The target was a DUF6950 domain-containing protein from Hyphomicrobiales: MLVTFLADLARRPFRWGECDCSLIIADWWRVNHGVDPAAHLRGTYADEPACEALLAREGGRRALVTRLATSVGALPTDTPSPGDFGVVSGGVVTEMPAIMTPDGKWAVKSRRGLIVFAPAEINASWRI

The starting design was a 124-residue nanobody (VHH): QVQLVESGGGLVQAGDSLRLACAASGITSSYYTMGWFRQAPGKEREYIARIYSIFGDTYYADSVKGRYTISRDNAKNTAYLQMNSLKPEDTANYYCAASLMLLRYFGEEDVDYWGQGTQVTVSS

Residues are numbered sequentially along each chain, not by an antibody scheme. Every structure here, and every gain, loss or tie in binding, was computed rather than measured.

The nanobody met the target with all three CDR loops. In CDR1, Y31 lay against target D103 and V116. In CDR2, Y52, F55 and D57 lined a target helix, meeting V3, L6, A7, A10 and R11. CDR3 reached the target's R11 to P13 stretch through R104, and its R112 loop and adjoining strand through M101, L102 and D110. Each candidate carried a mutation of the working design, the best design up to that point.

## Y52R in CDR2

Once Y52R was introduced, the predicted interaction with the target weakened. The tyrosine had rested on target A10 and hydrogen-bonded to its backbone, whereas the arginine could not be placed reliably. A flexible, charged chain was probably a poor substitute for a ring against this small helix residue. The starting design remained the working design.

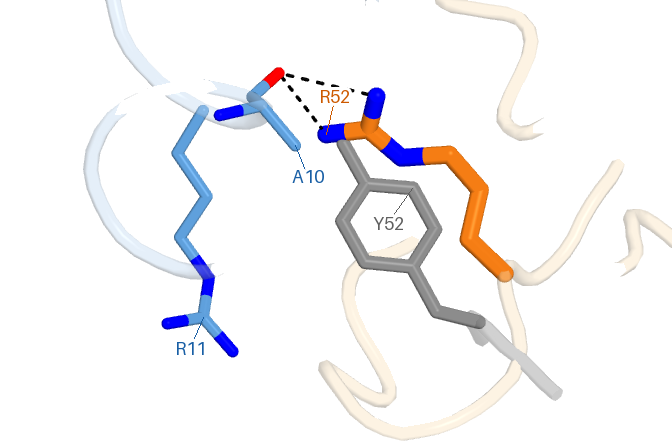
Y52R beside target A10 and R11, with the old side chain in gray, the new one in orange and target residues in blue. In every panel, a dashed line is a polar contact in that particular model; some don't hold up in repeat predictions, and the text doesn't count them.

## Y31K in CDR1

The predicted effect of Y31K on binding, judged against the working design, was a reduction. Binder Y31 had touched target V116 and D103, with a hydrogen bond to the latter. Lysine might in principle pair with that aspartate, but its modelled position was uncertain, and the loss of the broad ring may have mattered more. Y31 stayed.

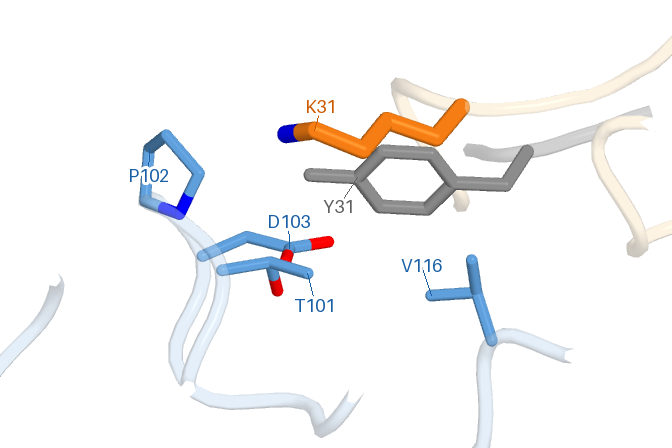
Y31K with target T101, P102, D103 and V116.

## M101V in CDR3

The binder was given M101V, and the predicted outcome for binding was an improvement. Valine kept the methionine's contacts with target R112 and I115 and added G113, while binder D110 gained a backbone hydrogen bond to target R112. A short, β-branched side chain favors an extended backbone and may have let CDR3 settle closer to the target strand. This candidate became the working design.

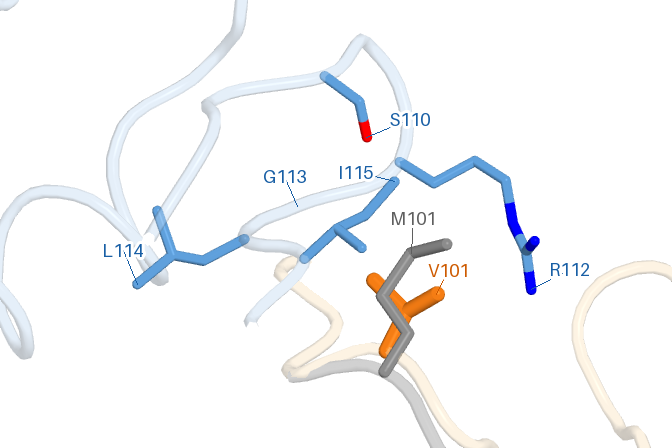
M101V with target S110 and R112 through I115.

## D110G in CDR3

With D110G in place, the modelled interaction weakened sharply. The aspartate had held target R112 through a salt bridge and a backbone hydrogen bond, and no dependable arrangement emerged for glycine. Removing the charge while loosening the backbone plausibly cost the loop an anchor. The mutation was dropped.

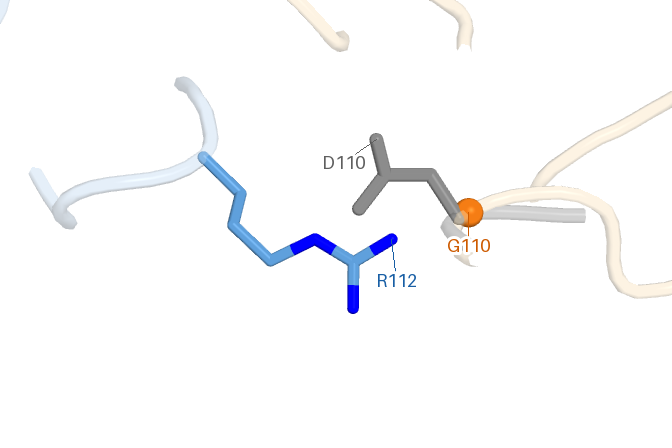
D110G next to target R112.

## R104E in CDR3

Relative to the working design, the effect of R104E was a reduction in predicted binding. Binder R104 had lain along target R11 and P13, hydrogen-bonded to the R11 backbone, and paired its main chain with that of target R112. Glutamate's contacts could not be assigned with confidence. Its carboxylate may have been ill suited to a patch offering a proline ring and backbone carbonyls. The working design was unchanged.

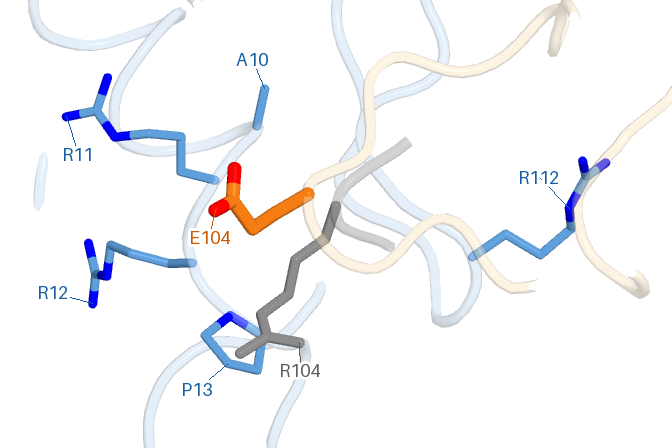
R104E with target A10 through P13 and R112.

## L102Y in CDR3

The mutation L102Y was made, and the computed outcome was a steep decline in binding. Leucine had sat against target L114, with a hydrogen bond joining their main chains. Tyrosine had no trustworthy placement, so it is only an inference that its larger ring crowded this strand-like pairing. Binder L102 was retained.

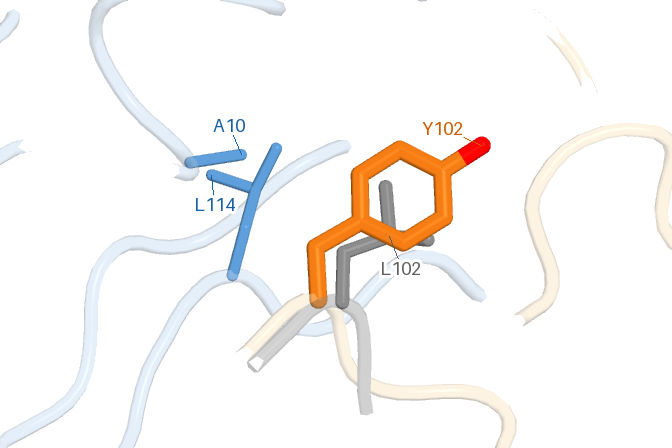
L102Y near target A10 and L114.

## Y31W in CDR1

Once Y31W was introduced, the predicted interaction persisted at about the same strength. Like tyrosine in the working design, tryptophan touched target T101, D103 and V116 and hydrogen-bonded to D103. It also reached target L6 and P102, to no clear benefit. Either aromatic hydrogen-bond donor seemed adequate here, and the working design kept Y31.

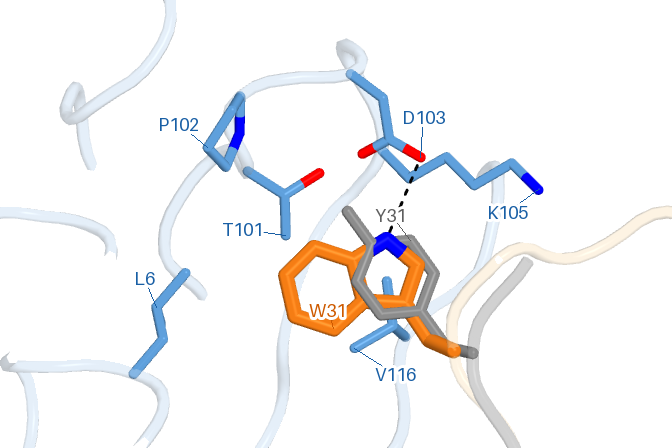
Y31W with target L6, T101, P102, D103, K105 and V116.

## D110T in CDR3

The computed effect of D110T, compared with the working design, was weaker binding. Threonine could not reproduce the aspartate's salt bridge to target R112, and its own position was left unresolved. The penalty was milder than with glycine, which suggested that both charge and backbone restraint mattered. Binder D110 stayed.

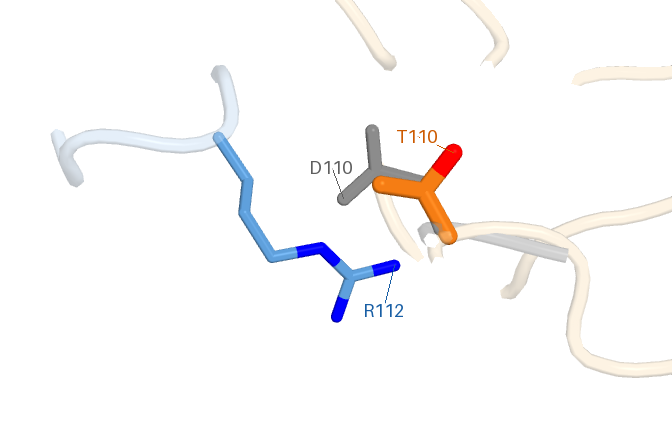
D110T next to target R112.

## L103F in CDR3

The binder received L103F, and the result was a large drop in predicted binding. Leucine had leaned on target R112. Although aromatic rings can stack on arginine, no convincing placement was found for this phenylalanine, perhaps because it was too bulky or rigid for the space. The candidate was set aside.

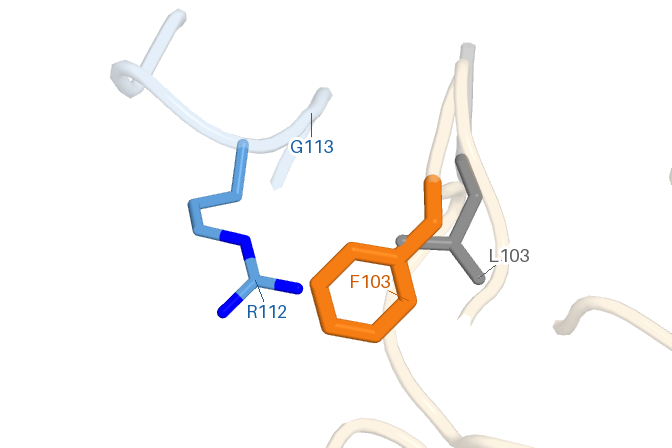
L103F with target R112 and G113.

## Y52I in CDR2

After Y52I was introduced, the predicted interaction became much weaker. In this working design the tyrosine lay against target A10, though without the hydrogen bond seen at the start. Isoleucine's position was uncertain, and the result suggested that hydrophobic character alone could not replace tyrosine at the helix. Y52 was kept.

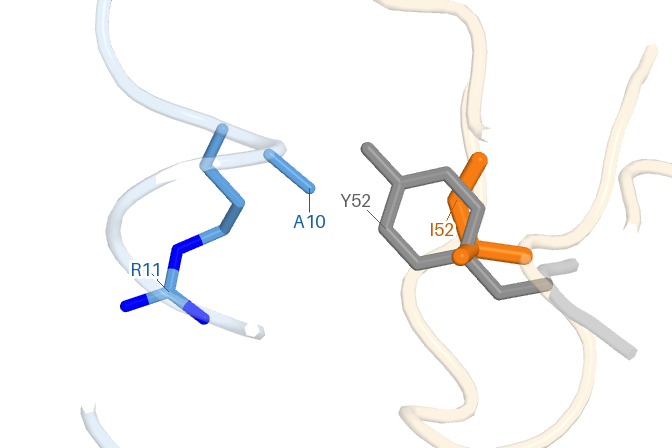
Y52I beside target A10 and R11.

## R104V in CDR3

The effect of R104V on predicted binding, judged against the working design, was a large improvement. Valine gave up the hydrogen bond to the target R11 backbone but kept the contacts with target R11 and P13 and the main-chain bond to target R112. It also touched target R12, as arginine had in the starting design. Nearby, binder Y105 came to rest on target P13, while binder D57 stopped packing against target R11 but kept their salt bridge.

Taking a positive charge away from target R11, R12 and R112 may have helped. Since glutamate had done worse, however, the likelier lesson was that this spot suited a compact, nonpolar residue. The working design now carried M101V/R104V.

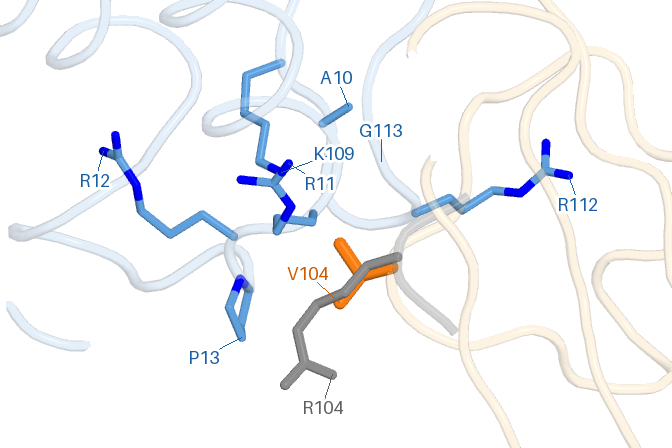
R104V with target A10 through P13, K109, R112 and G113.

## Y52F in CDR2

The mutation Y52F was made, and predicted binding declined steeply. Phenylalanine still lay on target A10 but lacked the hydroxyl for the hydrogen bond to its backbone, which tyrosine again made in this working design. CDR3 also lost ground: binder V104 parted from target R12 and lost its main-chain bond to target R112, and binder Y105 left target P13. The hydroxyl may therefore have helped position the nanobody as a whole. Y52 remained.

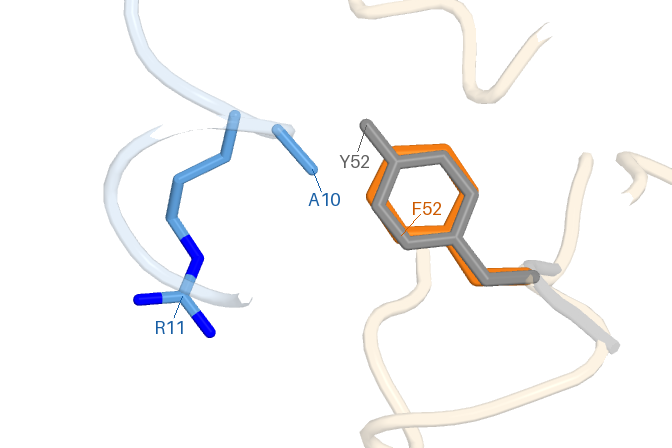
Y52F beside target A10 and R11.

## V101P in CDR3

Once V101P was in place, the modelled interaction weakened greatly. Proline still met target R112 and I115 but not G113, and the main-chain bond from binder V104 to target R112 disappeared. A new salt bridge between binder D112 and target R112 did not compensate. Proline's constrained backbone probably bent the loop out of register with the target, and V101 was kept.

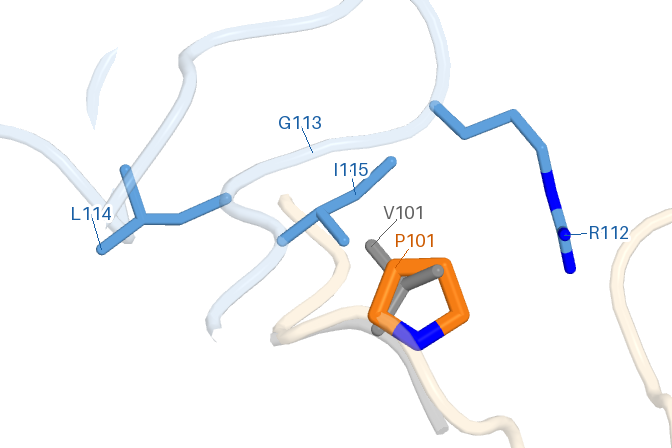
V101P with target R112 through I115.

## S30K in CDR1

Against the working design, the predicted effect of S30K on binding was roughly neutral. Serine had made no consistent contact with the target, and lysine only grazed target D103. The opposite charges formed no salt bridge, possibly because the position lay at the exposed rim of the interface. The mutation was not carried forward.

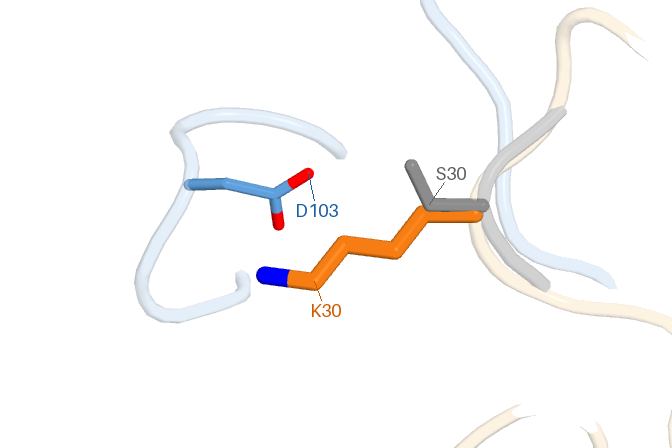
S30K near target D103.

## D57L in CDR2

The binder was given D57L, and the computed outcome for binding was essentially no change. The salt bridge to target R11 was lost, and leucine merely brushed target A7 and R11. Meanwhile, target R112 switched its salt bridge from binder D110 to binder D112. The pairing at binder position 57 thus appeared dispensable, although the switch could have masked a cost. The working design kept D57.

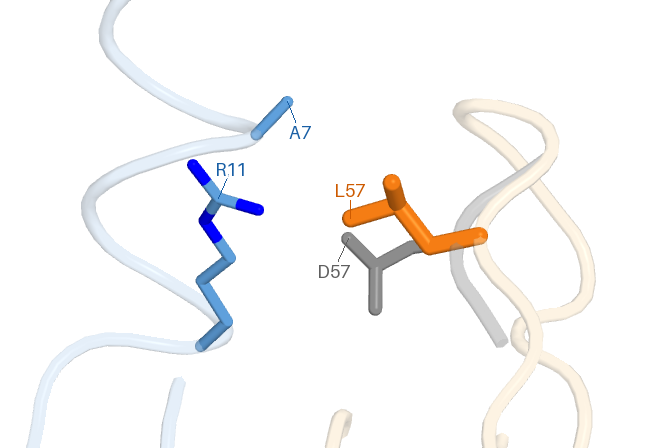
D57L with target A7 and R11.

## The final design

The best design overall carried M101V/R104V: QVQLVESGGGLVQAGDSLRLACAASGITSSYYTMGWFRQAPGKEREYIARIYSIFGDTYYADSVKGRYTISRDNAKNTAYLQMNSLKPEDTANYYCAASLVLLVYFGEEDVDYWGQGTQVTVSS

It was predicted to bind far better than the starting design, and its interface was modelled with moderate confidence.

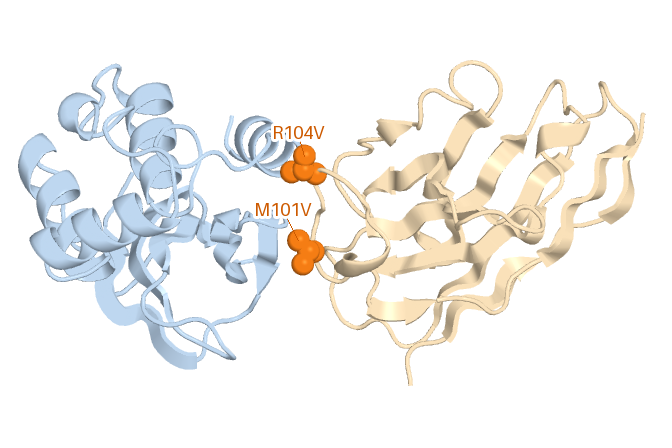
The whole final complex, with the target in pale blue, the binder in pale orange and the side chains changed by M101V/R104V as orange spheres.

## What the predictions favored

The predictions favored compact aliphatic side chains where CDR3 met the target. Valine did best of the residues tried at binder position 101, against target R112, G113 and I115, and at 104, against target R11 to P13. Leucine was strongly preferred to the aromatics tried at binder positions 102 and 103. These choices probably supported the main-chain hydrogen bonds to target L114 and R112. Binder position 110 favored aspartate, within reach of target R112.

Outside CDR3, binder position 52 called for tyrosine, hydroxyl included, against target A10, and position 31 accepted tyrosine or tryptophan hydrogen-bonded to target D103. Binder F55 covered target V3, L6 and A7, and binder Y105 lay on target P13, but neither was varied. The mutations at binder positions 30 and 57 made little difference.

The binder changes that the predictions argued against were proline at 101, larger rings at 102 or 103, either charge at 104, lysine at 31, and replacement of Y52 or D110.